# Editing a minibinder against the cation tolerance protein CutA

The target is the cation tolerance protein CutA from Actinomycetes, possibly a single domain of it.

Target sequence: MTVHLVVTTATPDRKSGEQLAGSAVAARLAGTAQVVGPITSFFRHLGESGQGEEFNVTFKTTDARYAELEAHIIANHPWNKPEVTAVELVRGSADYLAWAEESTRRD

The site consists of a pair of strands and nearby loops, and mixes aromatic, charged and glycine residues. The binder, an 88-residue helical protein, meets it with helices 2 and 3.

Starting binder: PSEEEKKLAELAKKLAKLYEKYKEKVAAVPAEDDTDKDYLLDFFIRMANGLVLSGKLTDEAIEELDKIMERLLEALKKKVEEERRANQ

Modelled complex:
Amino acid sequence: MTVHLVVTTATPDRKSGEQLAGSAVAARLAGTAQVVGPITSFFRHLGESGQGEEFNVTFKTTDARYAELEAHIIANHPWNKPEVTAVELVRGSADYLAWAEESTRRD
Amino acid sequence: PSEEEKKLAELAKKLAKLYEKYKEKVAAVPAEDDTDKDYLLDFFIRMANGLVLSGKLTDEAIEELDKIMERLLEALKKKVEEERRANQ
């Protein structure tokens, strides 16, 4: 019944990634979040290729909170048009999924 | 401050000036919305932060970034002009 998601963005530095992860969890927009990095990111715009050293930030949340989490990430992101994507968790341990649902419930 | 710290501060100032240069140039392009402009400026931010974090920030790297950004700006101008002509 509850749809669980892994939401991902990338940030230009560890501190901004940590601020997004921490604020999302504190606001109950995610049950947990992780900052992984540094990573090498590759991208293109208008025929030019670029790369950078960035940080991957993942959030565990539910479909019910996704729109608010997405808006939160975009509003607090250092870039103008940050990538924000989600994939569905098709399975998880029952105790974890129950905890994640409770952790993201609106107060 | 060490000579290395002074050089890094000088390079950071160059990056900031370069960013402001392209922010001004991009604002002058008469696009209908900000999408391509925003991605162009984010491209700068992502490249510049990568150089800082990887320890590869040099005068040469800034010069190369400037060349890339000038090509991006020209591509943006070309796209906007092509879109304008297609609407006539």
């Amino acid at each position: 019944m509850t749809v669980h998601l892994v939401v991902t963005t990338a940030t230009p530095d560890r501190k901004s990634g940590e601020q997004l992860a921490g604020s999302a969890v504190a606001a109950r927009l995610a049950g947990t979040a992780q900052v992984v990095g540094p990573i090498t990111s590759f991208f293109r715009h208008l025929g030019e290729s670029g790369q950078g050293e960035e940080f991957n930030v993942t959030f565990k949340t539910t479909d019910a909170r996704y729109a608010e989490l997405e808006a939160h990430i975009i509003a607090n992101h250092p870039w103008n048009k940050p990538e924000v994507t989600a994939v569905e968790l098709v399975r998880g341990s029952a105790d974890y999924l129950a905890w994640a649902e409770e952790s993201t419930r609106r107060d | 401050p060490s000579e290395e710290e002074k050089k890094l501060a000088e390079l950071a100032k160059k990056l900031a000036k370069l960013y402001e240069k392209y922010k001004e140039k991009v604002a002058a392009v008469p696009a209908e919305d900000d999408t391509d402009k925003d991605y162009l400026l984010d491209f700068f931010i992502r490249m510049a932060n990568g150089l800082v974090l990887s320890g590869k920030l040099t005068d040469e790297a800034i010069e190369e970034l400037d060349k890339i950004m000038e090509r991006l700006l020209e591509a943006l101008k070309k796209k906007v002009e092509e879109e304008r002509r297609a609407n006539q």

All structures and binding outcomes here are model predictions, not measurements. Each mutant is compared with the parent sequence, meaning the best design up to that point. Residues belong to the binder unless labelled as the target's.

## 1. L72F+L76I

On helix 3, L72 rests against target H45 and E48, and L76 against target L46. The mutant ranks worse. F72 trades target E48 for target L46, which I76 hardly reaches, and the backbone hydrogen bond from D36 to target H45 gives way to a side-chain one. The rigid ring may fit this corner poorly, although either edit could be responsible.

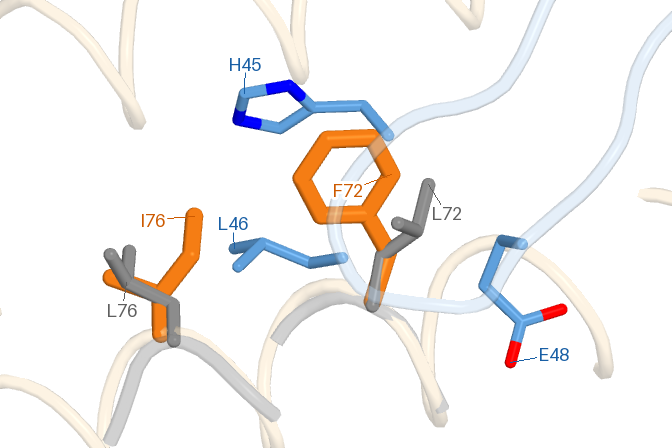
L72F+L76I near target H45, L46 and E48, with old side chains gray, new ones orange and target residues blue. In every panel, a dashed line is a polar contact in that particular model; the discussion ignores those that don't recur across predictions.

## 2. L41M+L53V

Both leucines lie on helix 2, where L41 grazes target N80 and L53 contacts target E53. The ranking is essentially unchanged. The replacements make the same contacts, suggesting that these peripheral positions tolerate conservative swaps.

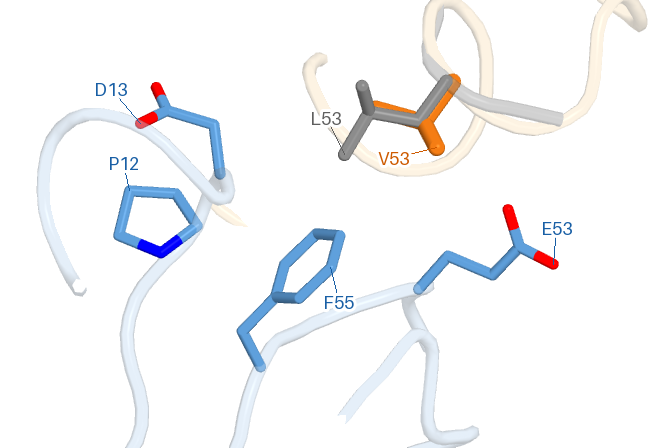
L53V beside target P12, D13, E53 and F55.

## 3. D36R+D42S+N49F+L76W

On helix 2, D36 makes its backbone bond to target H45, D42 hydrogen-bonds to target N80 and K81, and N49 touches target P12. L76 meets target L46. This mutant ranks far worse, and no reliable binding mode emerges. Serine may be too short to keep the D42 bonds, but the three bulky replacements are also suspects.

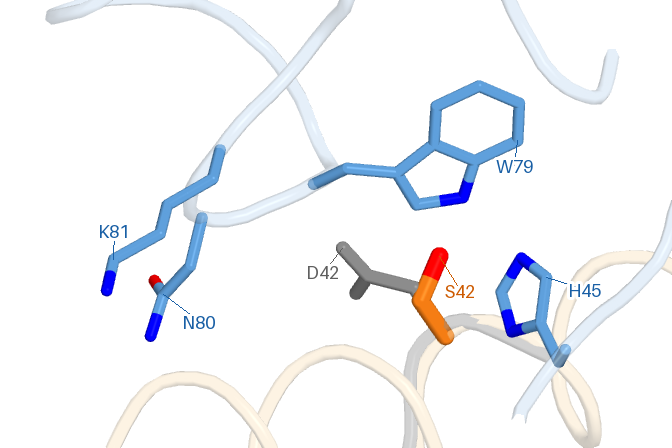
D42S with target H45, W79, N80 and K81.

## 4. Y39H+L72Q

Y39, on helix 2, lies against target H45 and K81, while L72 touches target H45 and E48. The pair ranks worse than the parent sequence. Both new residues keep the same partners, so the contacts do not explain the drop. More polar side chains may simply be costlier to bury here.

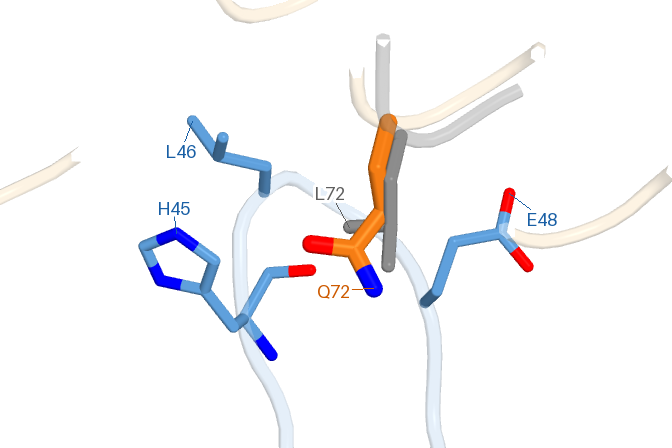
L72Q next to target H45, L46 and E48.

## 5. F43I+R71K

Binder F43, midway along helix 2, covers target F43, E48, S49 and G50. R71, on helix 3, forms a salt bridge with target E48. The result ranks far worse, with its placement on the target uncertain. Isoleucine lacks a flat face to lay on the strands, and lysine has less reach than arginine, so both edits may contribute.

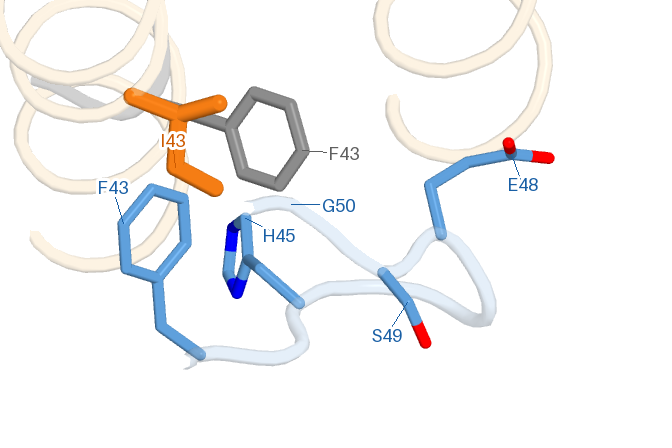
F43I against target F43, H45, E48, S49 and G50.

## 6. N49S+L72M

N49 sits by target P12, and L72 by target H45 and E48. The mutant ranks better and becomes the parent sequence. S49 stays on target P12, while M72 keeps both leucine contacts and adds target L46. Elsewhere, T35 reaches target K81 and I45 reaches target W79. Flexible, nonpolar methionine plausibly follows this surface more closely, though its effect cannot be separated from the serine's.

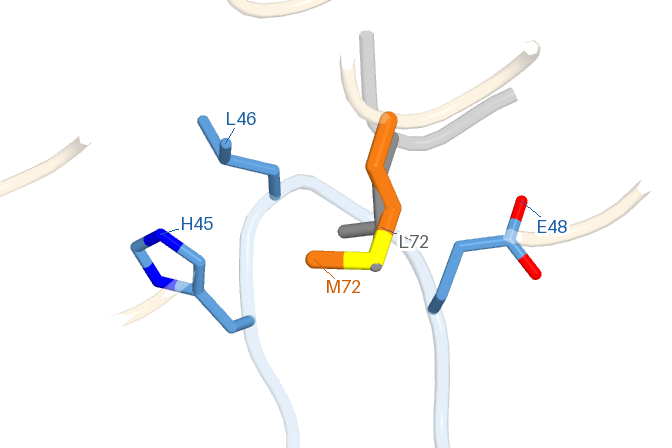
L72M alongside target H45, L46 and E48.

## 7. R46I+K79V

R46, on helix 2, leans on target F43 and W79 and pairs with target E54. K79, on helix 3, only brushes target L46. Together the edits rank far worse. I46 still touches both aromatic rings but cannot form the salt bridge, and V79 makes no lasting contact. Since K79 contributes so little contact, the lost charge pair is the likelier cause.

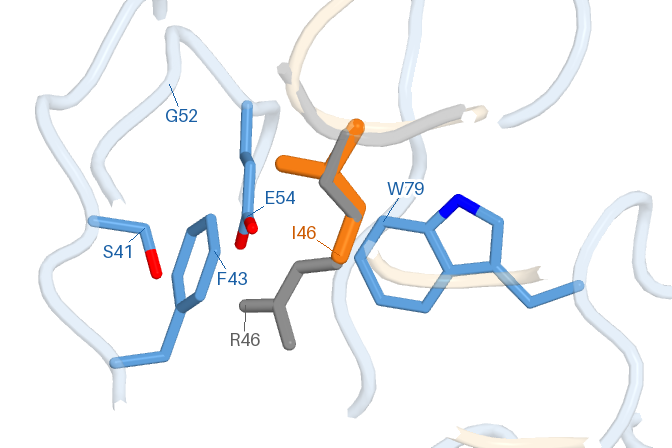
R46I among target S41, F43, G52, E54 and W79.

## 8. T35D+S49F+A75W+K79I

On helix 2, T35 contacts target K81 and S49 contacts target P12. On helix 3, A75 and K79 skim target L46. The combination ranks worse. D35 gains a salt bridge to target K81, F49 extends to target D13, and W75 covers target L46 and G47, while I79 remains marginal. However, D36 loses its hold on target H45, so the added bulk may displace an existing interaction.

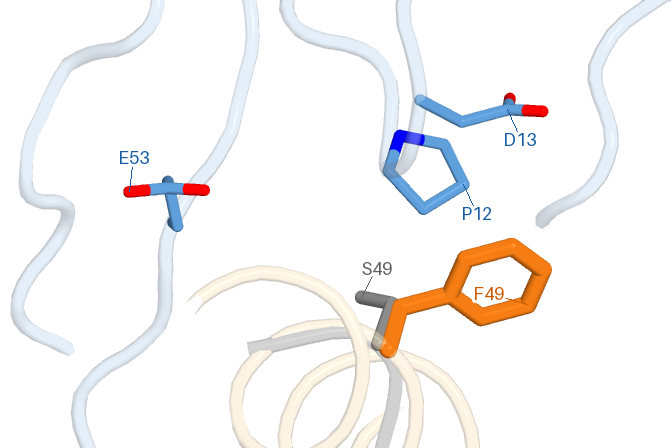
S49F near target P12, D13 and E53.

## 9. D38E+R46Q+M47F+L53I

All four positions are on helix 2. D38 forms a salt bridge with target K81, as R46 does with target E54. M47 lies on target F43 and G50, and L53 on target E53. The mutant ranks far worse and cannot be placed with confidence. Removing the charge at position 46 is again a plausible cause, among several.

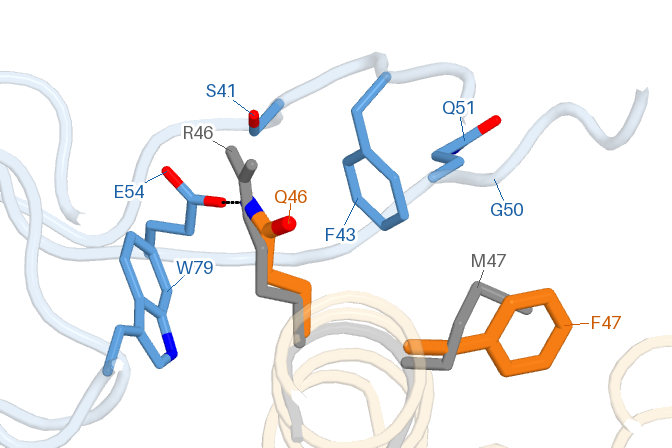
R46Q+M47F with target S41, F43, G50, Q51, E54 and W79.

## 10. M47R+M72T

M47 covers target F43 and G50, and M72 spans target H45, L46 and E48. These edits rank worse. R47 hydrogen-bonds to the backbone of target S49 but leaves target G50, and T72 retains only target L46. New polar contacts, including a backbone bond from L40 to target H45, apparently do not repay the lost methionine packing.

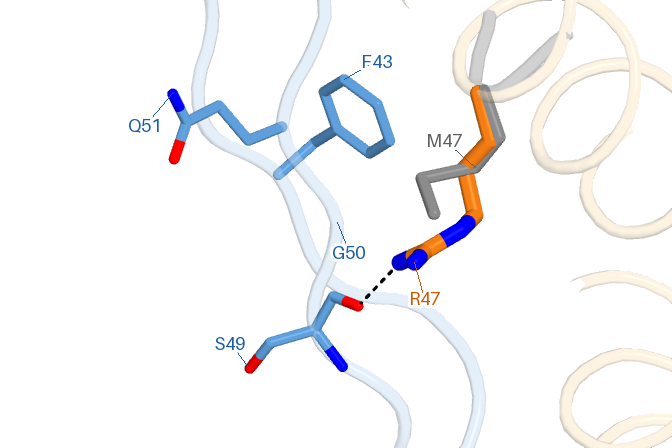
M47R beside target F43, S49, G50 and Q51.

## 11. L40M+F43W

L40, on helix 2, is at the edge of contact with target H45 and L46. Binder F43 lies across target F43 and E48 to G50. The mutant ranks about the same, so the parent sequence stays. M40 settles on target L46, and W43 keeps the phenylalanine's contacts while bonding to the backbone of target E48. R71 packs less against that glutamate, perhaps offsetting the gains. Position 43 seems to accept a larger aromatic ring.

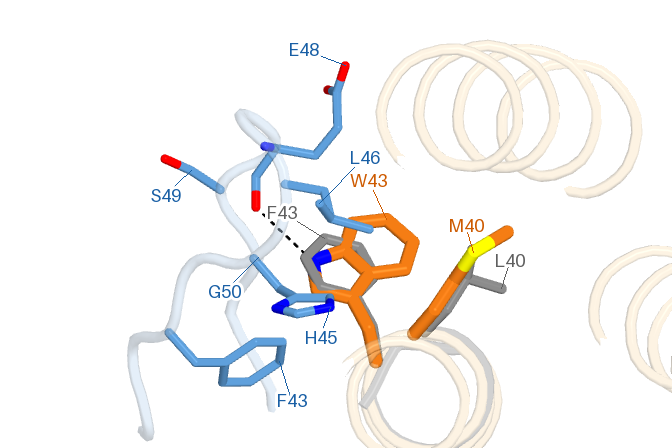
F43W+L40M against target F43, H45, L46, E48, S49 and G50.

## 12. D36N+G50R+L53H+A75E

D36 holds target H45, and L53 touches target E53. G50, on helix 2, scarcely meets target G52 and E53, and A75 only grazes target L46. The ranking is level with the parent sequence, which is kept. N36 preserves the backbone bond, which needs no charged side chain. R50 reaches target Q51 and G52, H53 moves to target D13, and E75 contacts target L46. M47 meanwhile leaves target F43, so gains and losses may cancel.

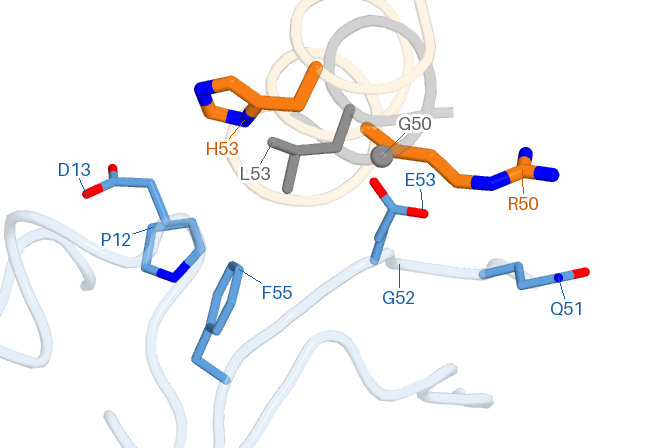
L53H+G50R near target P12, D13, Q51, G52, E53 and F55.

## 13. A12K+G50S+S54T+E70K

A12 on helix 1 and E70 on helix 3 have no persistent target contact. G50 and S54, late in helix 2, just reach the strand around target E53. This mutant ranks better, and all four edits pass into the parent sequence.

S50 rests on target G52 and hydrogen-bonds to the backbone of target E53, against which T54 now packs. L53 shifts to target D13, and S49 bonds to the backbone of target P12. Small hydroxyl side chains probably suit the exposed backbone here. Neither lysine engages the target, but an indirect effect on helix stability or overall charge remains possible.

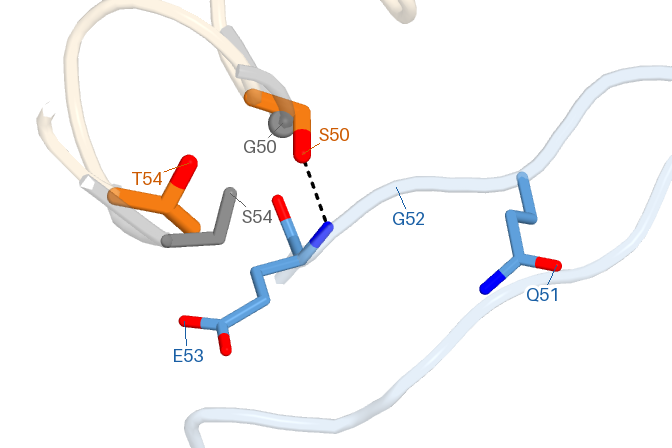
G50S+S54T along target Q51, G52 and E53.

## 14. D38Y+Y39I+F43L+R46Y

D38 and Y39 flank target K81, binder F43 covers target F43 and E48 to G50, and R46 pairs with target E54. The mutant ranks far worse, with no dependable bound arrangement. Two salt-bridging residues and two aromatic rings are replaced at once, so no single loss can be blamed.

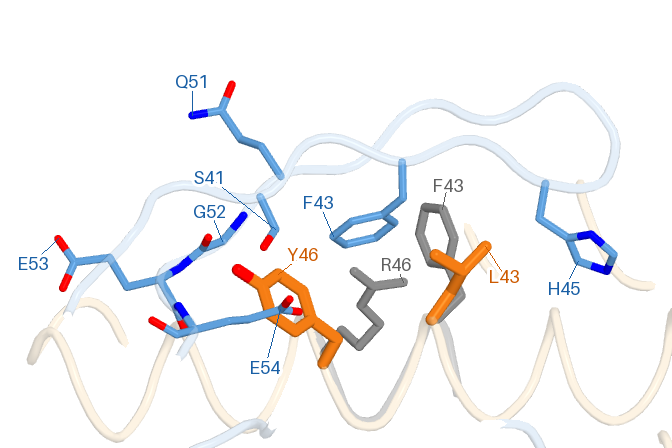
R46Y+F43L laid onto the parent sequence's pose, with target S41, F43, H45 and Q51 to E54.

## 15. D36N+F43M+R71Q+M72A

D36 and M72 both contact target H45. Binder F43, R71 and M72 converge on target E48, with R71 supplying the salt bridge. The set ranks far worse. N36 again keeps the backbone bond, but M43 loses target S49 and G50, Q71 offers only a neutral hydrogen bond to target E48, and A72 touches just target L46. Because D36N is tolerated in mutant 12, the thinner coverage around target E48 is the probable cause.

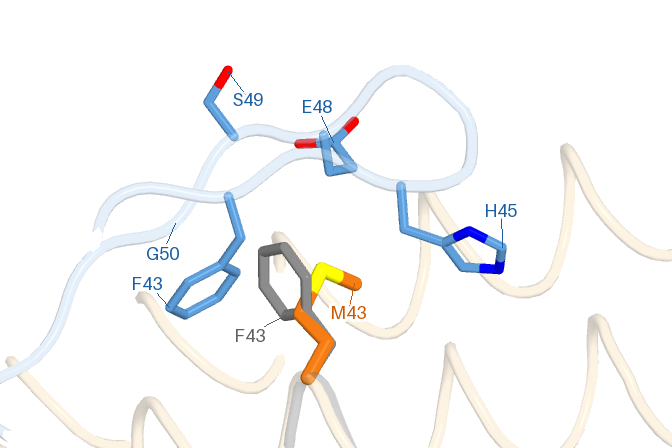
M43 of the F43M edit with target F43, H45, E48, S49 and G50.

## 16. D38F+Y39L+D42L+R71V

D38, Y39 and D42 surround target K81, with D42 also bonding to target N80, and R71 pairs with target E48. The edits rank far worse, leaving the binder's position unresolved. Nonpolar side chains cannot supply these hydrogen bonds and salt bridges, and would probably leave the target's polar groups without partners.

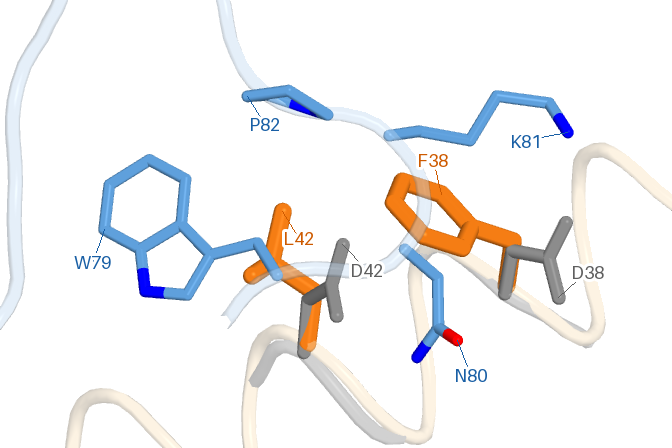
D42L+D38F laid onto the parent sequence's pose, with target W79, N80, K81 and P82.

## The final design and what the target favors

The best design is mutant 13, which carries A12K+N49S+G50S+S54T+E70K+L72M. It ranks far better than the start, and its predicted interface is confident.

Final binder: PSEEEKKLAELKKKLAKLYEKYKEKVAAVPAEDDTDKDYLLDFFIRMASSLVLTGKLTDEAIEELDKIMKRMLEALKKKVEEERRANQ

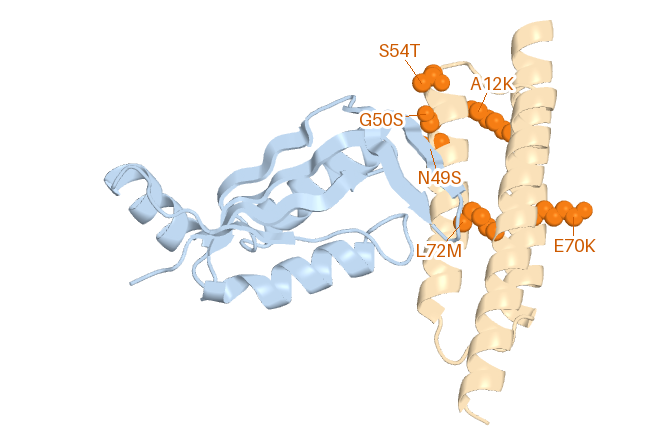
The final complex, with the target pale blue, the binder pale orange and side chains that differ from the start as orange spheres.

Edits always come in groups, so preferences at single positions are inferences. The predictions favor an aromatic residue, phenylalanine or tryptophan, at binder position 43 over target F43 and E48 to G50. They also favor keeping R46 opposite target E54, R71 opposite target E48, and D38 and D42 at the target N80–K81 loop. Every mutant that replaces one of these four charged residues ranks far worse.

Around this core, the favored pattern is tyrosine at 39, methionine at 47 and 72, a backbone bond from position 36 to target H45, and small hydroxyl residues at 49, 50 and 54. Position 53 appears permissive. The edits to avoid are aliphatic residues at 43, short or polar residues at 72, and nonpolar replacements for the charged anchors. Extra bulk at the rim is best avoided where it costs an existing contact.